Design review of a nanobody against an Actinoplanes campanulatus family I36 peptidase inhibitor

The target was a family I36 peptidase inhibitor from Actinoplanes campanulatus, possibly one domain of it: MAAVVGVSSPAFAIHQPDPFSCSWNRTFGSGDFLWLKILQTNPSAPWTPLCFVDAGSAWDLNVRSVVGLHTGNNAGIIGSDTVLWAFPKWHDDFTNYGTVRHLTIYS

The starting nanobody, numbered sequentially rather than by an antibody scheme, was: QVQLVESGGGSVQAGGSLRLSCAASGSILSFSFMGWYRQAPGKQRELVAAIAIDGYRLYADFVKGRFTISRDNAKNTVYLQMNSLKPEDTAVYYCKAVSEFGPIQSDEYSYWGQGTQVTVSS

Predicted starting complex, target first:
Amino acid sequence: MAAVVGVSSPAFAIHQPDPFSCSWNRTFGSGDFLWLKILQTNPSAPWTPLCFVDAGSAWDLNVRSVVGLHTGNNAGIIGSDTVLWAFPKWHDDFTNYGTVRHLTIYS
Amino acid sequence: QVQLVESGGGSVQAGGSLRLSCAASGSILSFSFMGWYRQAPGKQRELVAAIAIDGYRLYADFVKGRFTISRDNAKNTVYLQMNSLKPEDTAVYYCKAVSEFGPIQSDEYSYWGQGTQVTVSS
């Protein structure tokens, strides 16, 4: 059984779906995945999603340049070097989170 | 409804240690966050440390590894172990607890303690 307490996430806890599933969920699907909005330098795509699914905790994230959050059908906790916040389901924002270090999605 | 009771403040010489405690009581038994702010005379209240219900910790830069926050979820209690105290740590320390969700930590669904004085002499 993978440890829950912070050194590494279990293989079947919170994880990142493949980029096609992420893009489909955002563009044509229900939008029920959580995604971080990653700042891009490309003018025609100012940000891109990085999706997360399933309940669990990711303790050792190093996701830089996070400028927003879409939570979909997920509630939980997001933590960065400067932000600690309990997010509700179906929240969408353009808040500068900076480098995201921690993400929990509740069951 | 919710009462936060702080303890452990007092006077200490520079280089010393103090342990602050804050116990929550009342109708709410689960808090997304608990943490500590401080306010010195003539200064704005500033975050010292916060800890989420899942154990993730956030520290202000000025802590520099000198303080450690922890919580006991069963007791709805947060602790701040303050080591290597300096005179500039002199302030009233306030416990804060947040019981709900929101996109930015808001004043809604948040609760404050009365404050406890910490005085660090040279």

All structures and binding outcomes here were computational predictions, not assay results.

Owing to Tyr56→Asp in the binder's CDR2, the complex was predicted to weaken greatly. The tyrosine had lain against the target's Trp59, Gly79, Leu84, Arg101 and His102 and hydrogen bonded to the backbone of Ser80. With aspartate, the binder could not be placed reliably. A short, charged side chain probably could not cover that broad surface.

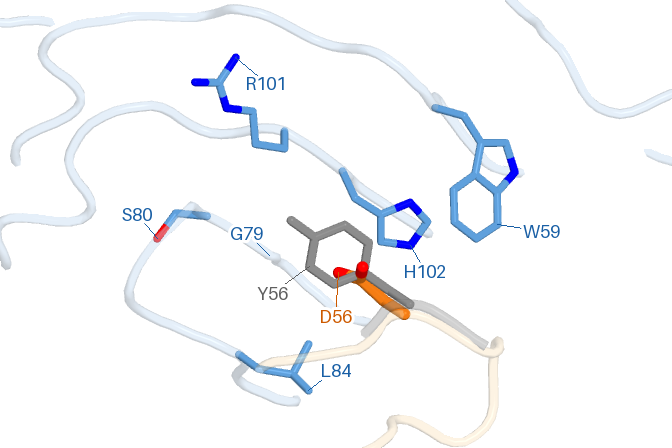
Binder Tyr56→Asp near target Trp59, Ser80, Leu84 and His102, with the old side chain gray, the new one orange and target residues blue. The close-ups each come from a single predicted structure, whose polar contacts are dashed; a bond that most other predictions lack is treated as absent in the text.

The Glu100→Arg variant, in CDR3, was predicted to bind less tightly than the running best, still the starting design. The glutamate had only grazed the target's Ala86, yet reversing its charge left the binding mode uncertain. That faint contact did not explain the loss.

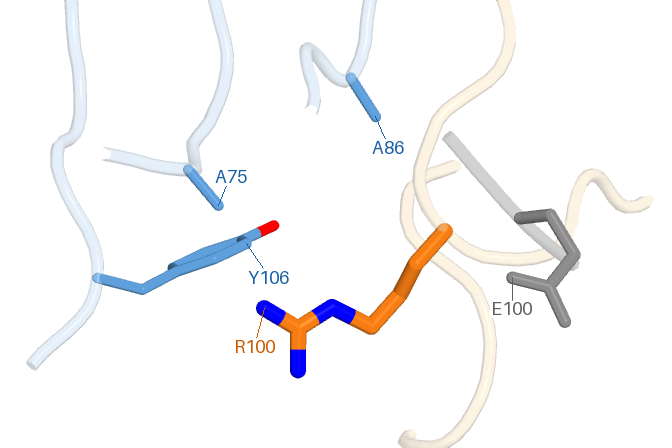
Binder Glu100→Arg with target Ala75, Ala86 and Tyr106.

In the model, Tyr56→Ile probably lowered affinity sharply. No dependable arrangement of the complex replaced the one in which the tyrosine spanned the target's Trp59, Leu84 and His102. Isoleucine kept a hydrophobic side chain but lacked the flat ring and hydroxyl, suggesting that hydrophobicity alone was insufficient.

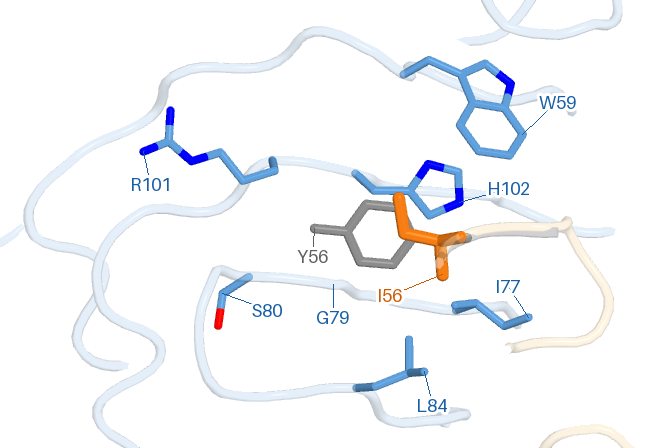
Binder Tyr56→Ile, overlaid on the earlier design's pose, with target Trp59, Ser80, Leu84 and His102.

Against the running best, Asp54→Asn in CDR2 was predicted to make a much poorer binder. The aspartate had rested against the target's His102 and hydrogen bonded to both His102 and Thr104. The variant had no trustworthy placement. Asparagine is nearly the same size, so the site probably depended on the negative charge or on having both oxygens available as acceptors.

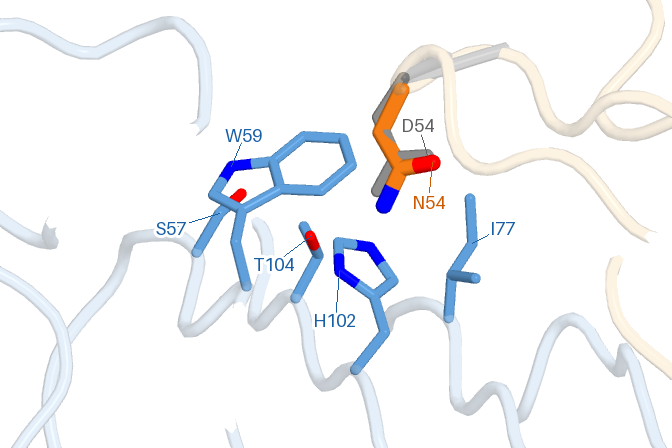
Binder Asp54→Asn, overlaid on the earlier design's pose, with target Trp59, Ile77, His102 and Thr104.

For the Tyr56→Gln variant, predicted binding deteriorated severely. The model could not settle on a complex, so no new contacts could be read. Glutamine can form hydrogen bonds, but its flexible chain was presumably a poor substitute for a rigid ring between the target's Trp59 and His102.

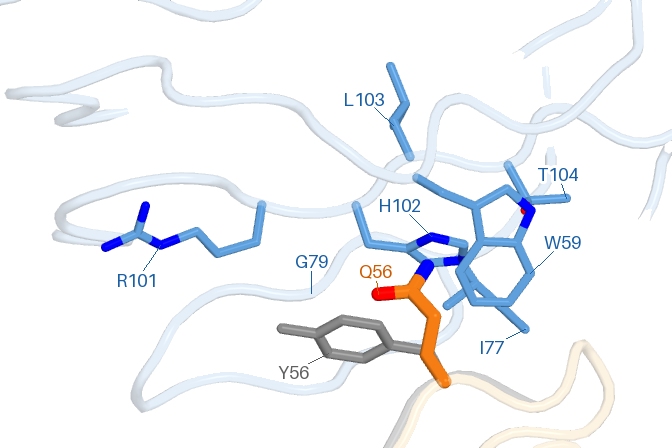
Binder Tyr56→Gln, overlaid on the earlier design's pose, with target Trp59, Gly79, Arg101 and His102.

With Pro103→Lys in CDR3, the modelled complex strengthened greatly. The proline had contacted only the target's Trp85. Lysine kept that contact and added a salt bridge to Asp93 and a hydrogen bond to Thr95. Further along the loop, the binder's Ile104 came against the target's Leu84, and the binder's Gln105 hydrogen bonded to the backbone of the target's Thr82.

Lysine seemed well suited because its hydrocarbon stem could lie on the tryptophan while its charged tip reached polar partners. Removing proline may also have let the loop settle along the target's strand, though the two effects could not be separated. This variant became the running best.

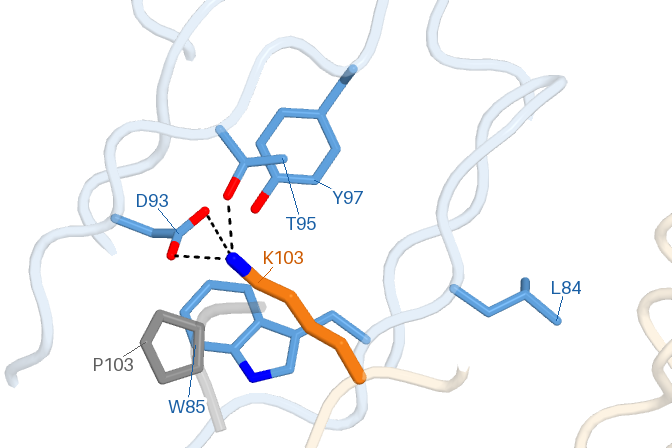
Binder Pro103→Lys, with the old binder overlaid on the new pose, beside target Trp85, Asp93 and Thr95.

The Gly102→Trp variant, also in CDR3, was predicted to bind far less tightly than the running best. The glycine had made a backbone-to-backbone hydrogen bond with the target's Ala86, and with tryptophan the docking became unreliable. Such close approach of the main chains probably left no room for a bulky ring, or needed a conformation most accessible to glycine.

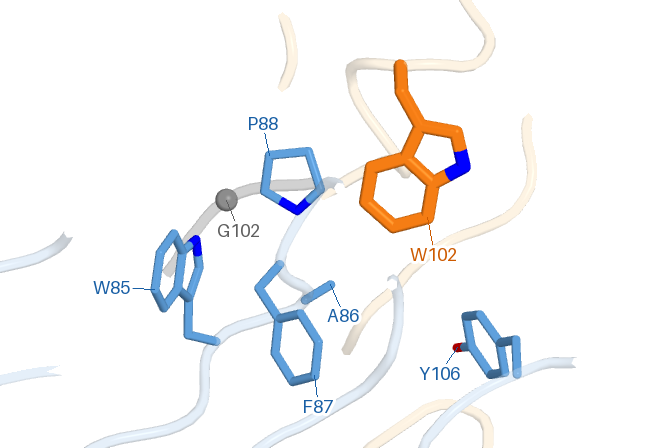
Binder Gly102→Trp, overlaid on the earlier design's pose, with target Trp85, Ala86, Phe87 and Pro88.

According to the model, Phe33→Leu in CDR1 probably boosted affinity. In the running best, the phenylalanine had touched the target's Ile77, Leu84, Trp85 and Ala86, whereas leucine retained only Leu84 and Ala86. The binder's Leu58 gained contact with the target's Val83, while its Ile104 stopped leaning on the target's Leu84. The contacts alone did not explain the gain, although a smaller hydrophobic residue may have let the surfaces seat more comfortably. Leu33 was carried forward with Lys103 as the running best.

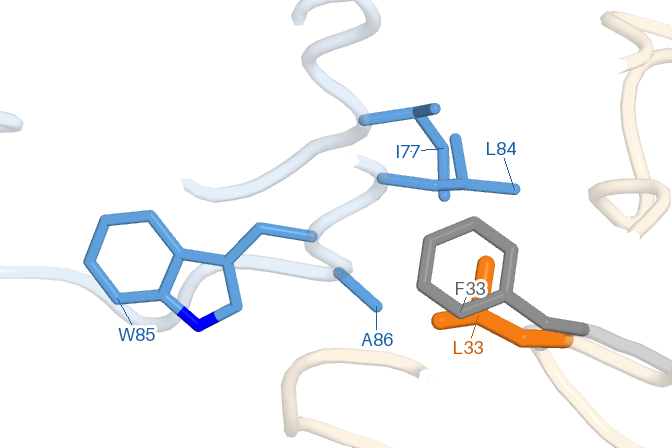
Binder Phe33→Leu with target Ile77, Leu84, Trp85 and Ala86.

Relative to that running best, Asp54→His was predicted to leave a far poorer binder. The aspartate had sat against the target's Ile77 and His102, with hydrogen bonds to His102 and Thr104. Histidine lost those bonds and merely brushed Trp59, Ile77 and Thr104. Together with the asparagine result, this suggested a need for a compact carboxylate, not simply a polar group.

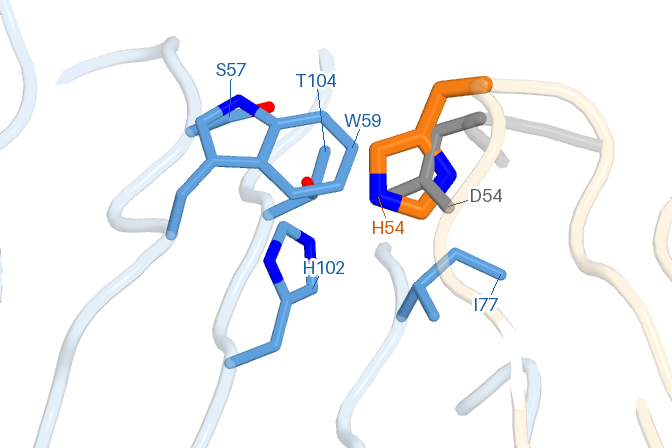
Binder Asp54→His with target Trp59, Ile77, His102 and Thr104.

For the Tyr56→Glu variant, computed binding worsened markedly. Glutamate still met the target's Leu84 and His102 but gave up Trp59, Gly79, Arg101 and the bond to Ser80. The whole binder shifted, and its Asp54, Leu58 and Phe101 lost their packing against the target's His102, Asp81 and Ala75, respectively. The tyrosine therefore appeared to hold other parts of the interface in position too.

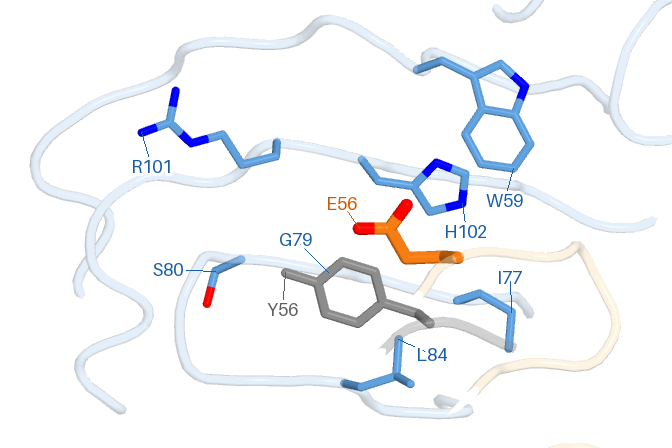
Binder Tyr56→Glu with target Trp59, Ser80, Leu84, Arg101 and His102.

Owing to Leu58→Ser in CDR2, the complex was predicted to weaken substantially. Leucine had covered the target's Asp81, Thr82, Val83 and Leu84, while serine made no lasting contact. The binder's Leu33 also lost the target's Ala86, its Ala52 lost Leu84, and its Tyr56 lost the bond to Ser80. Serine was probably too small and polar to fill this space and support its neighbors.

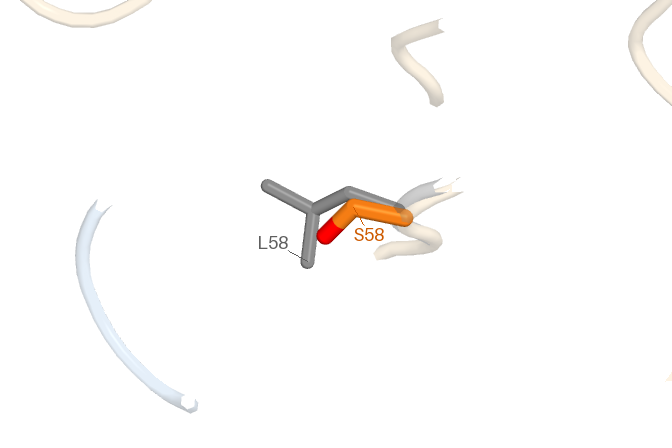
Binder Leu58→Ser, with the old binder overlaid on the new pose and no target residue near enough to draw.

The Tyr56→Ile variant, now built on the design carrying Leu33 and Lys103, was predicted to bind much less tightly than the running best. This time contacts could be read: isoleucine reached the target's Trp59 and His102 but not Gly79, Leu84 or Arg101, and it could not bond to Ser80. The gains elsewhere apparently did not compensate for the tyrosine's reach and hydroxyl.

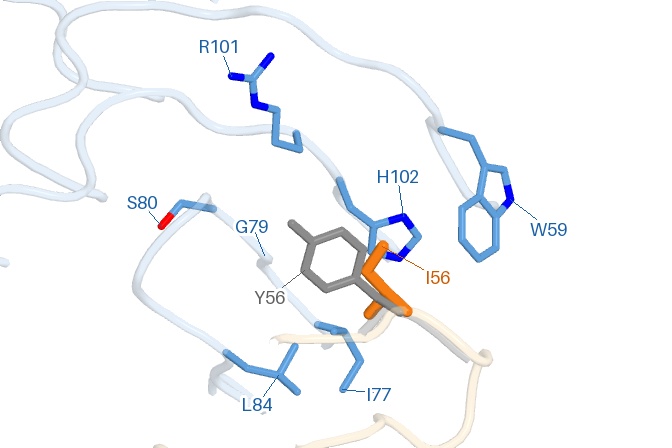
Binder Tyr56→Ile with target Trp59, Gly79, Ser80, Leu84, Arg101 and His102.

In the model, Gly55→Asn in CDR2 probably left affinity about the same. Both residues only skimmed the target's Trp59, although the binder's Asp54 lost its contact with the target's Ile77. Asparagine can adopt many of the turn conformations that suit glycine, which may be why it was tolerated. The running best kept Gly55.

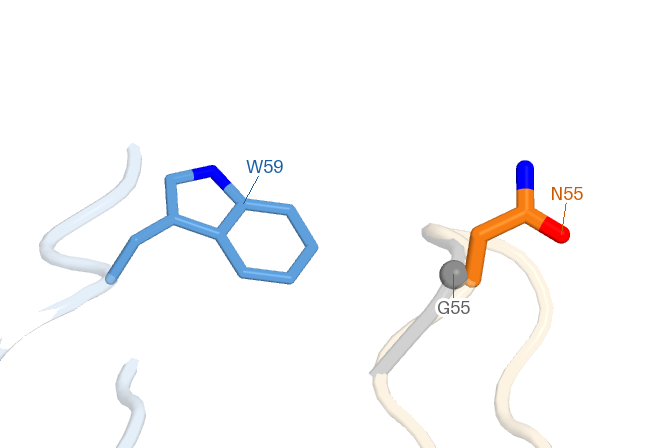
Binder Gly55→Asn with target Trp59.

Against the running best, Ser32→Glu in CDR1 was predicted to leave binding essentially unchanged. Serine had been at the fringe of the target's Ile77, Ala86 and Tyr106. Glutamate made fuller contact with Ala86 and Tyr106 and hydrogen bonded to the latter. The new bond may have only repaid the cost of taking a charged group partly out of water. The mutation was not kept.

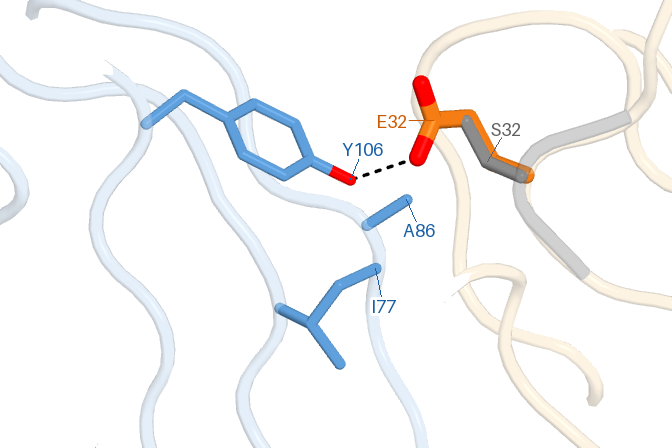
Binder Ser32→Glu with target Ile77, Ala86 and Tyr106.

For the Ala52→Gln variant, in CDR2, predicted binding fell steeply. The alanine's methyl group had nestled against the target's Ile77 and Leu84, and with glutamine no credible complex emerged. A long, polar side chain was probably too large for this close hydrophobic contact.

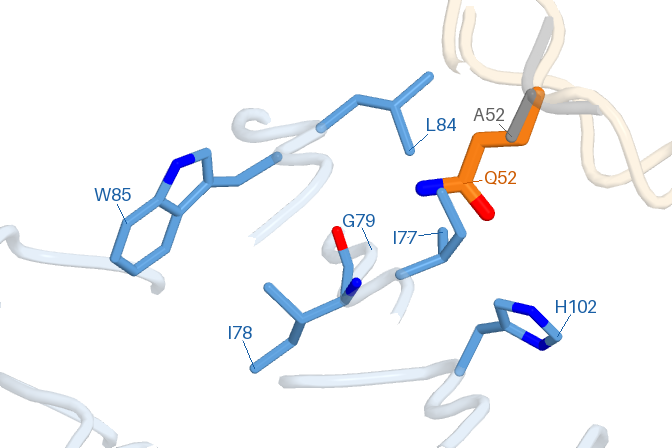
Binder Ala52→Gln, overlaid on the earlier design's pose, with target Ile77, Gly79, Leu84 and Trp85.

With Ala52→Val, the modelled complex weakened greatly. Valine still touched the target's Ile77 and Leu84, but the binder's Asp54 lost Ile77 and its Leu58 lost Val83. Since valine is hydrophobic and glutamine had also fared badly, size seemed the common problem. Even a modest branch may have wedged the surfaces apart.

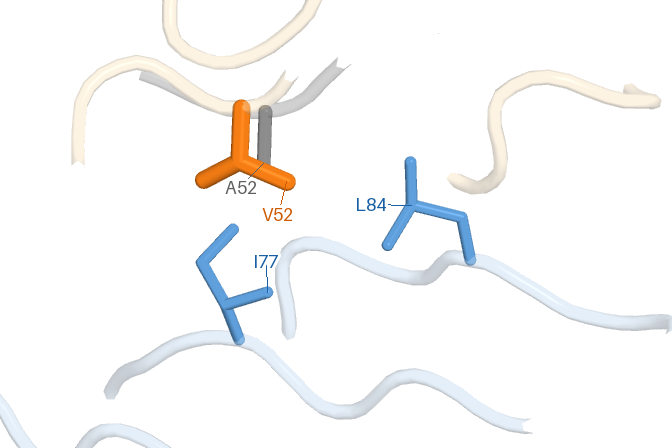
Binder Ala52→Val with target Ile77 and Leu84.

The best design overall carried Phe33→Leu and Pro103→Lys. It was predicted to bind far better than the starting nanobody, with a confidently modelled interface.

Its sequence was: QVQLVESGGGSVQAGGSLRLSCAASGSILSFSLMGWYRQAPGKQRELVAAIAIDGYRLYADFVKGRFTISRDNAKNTVYLQMNSLKPEDTAVYYCKAVSEFGKIQSDEYSYWGQGTQVTVSS

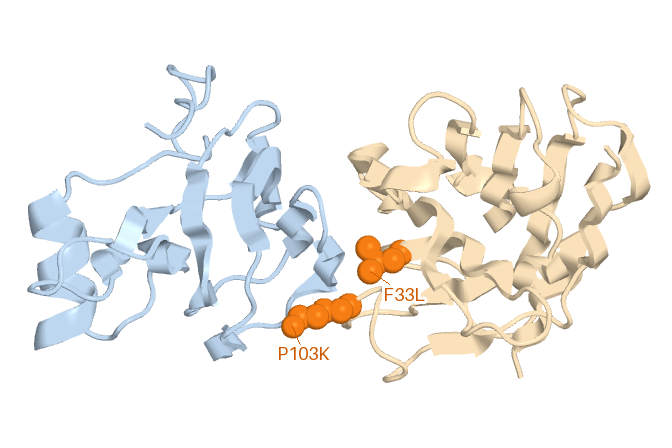
The whole final complex, with the target pale blue, the binder pale orange and the side chains that differ from the start as orange spheres.

Taken together, the predictions favored a binder that fitted closely around the target's strand from Val83 to Phe87 and the neighboring Ile77 and His102. In CDR2, they favored Tyr56 for its broad ring and its hydrogen bond to the target's Ser80, and Asp54 for a carboxylate facing the target's His102 and Thr104. The hydrophobic surface around the target's Leu84 called for carefully sized binder residues: a small Ala52, a larger Leu58, and leucine in preference to phenylalanine at 33.

In CDR3, the predictions favored Gly102 for close backbone pairing with the target's Ala86, and a long, positive Lys103 that crossed the target's Trp85 to reach Asp93 and Thr95. The binder's Phe101 covered the target's Ala75, Ala86, Phe87 and Pro88, while its Ile104 and Gln105 bonded to the backbone of the target's Leu84 and Thr82, though none of these binder positions was mutated.

The predictions argued against acidic, amide or aliphatic replacements for the binder's Tyr56, loss of the carboxylate at 54, added bulk at 52 or 102, a small polar residue at 58, and arginine at 100. Binder positions 32 and 55 tolerated the substitutions tried but gave no predicted gain, even where a new hydrogen bond formed.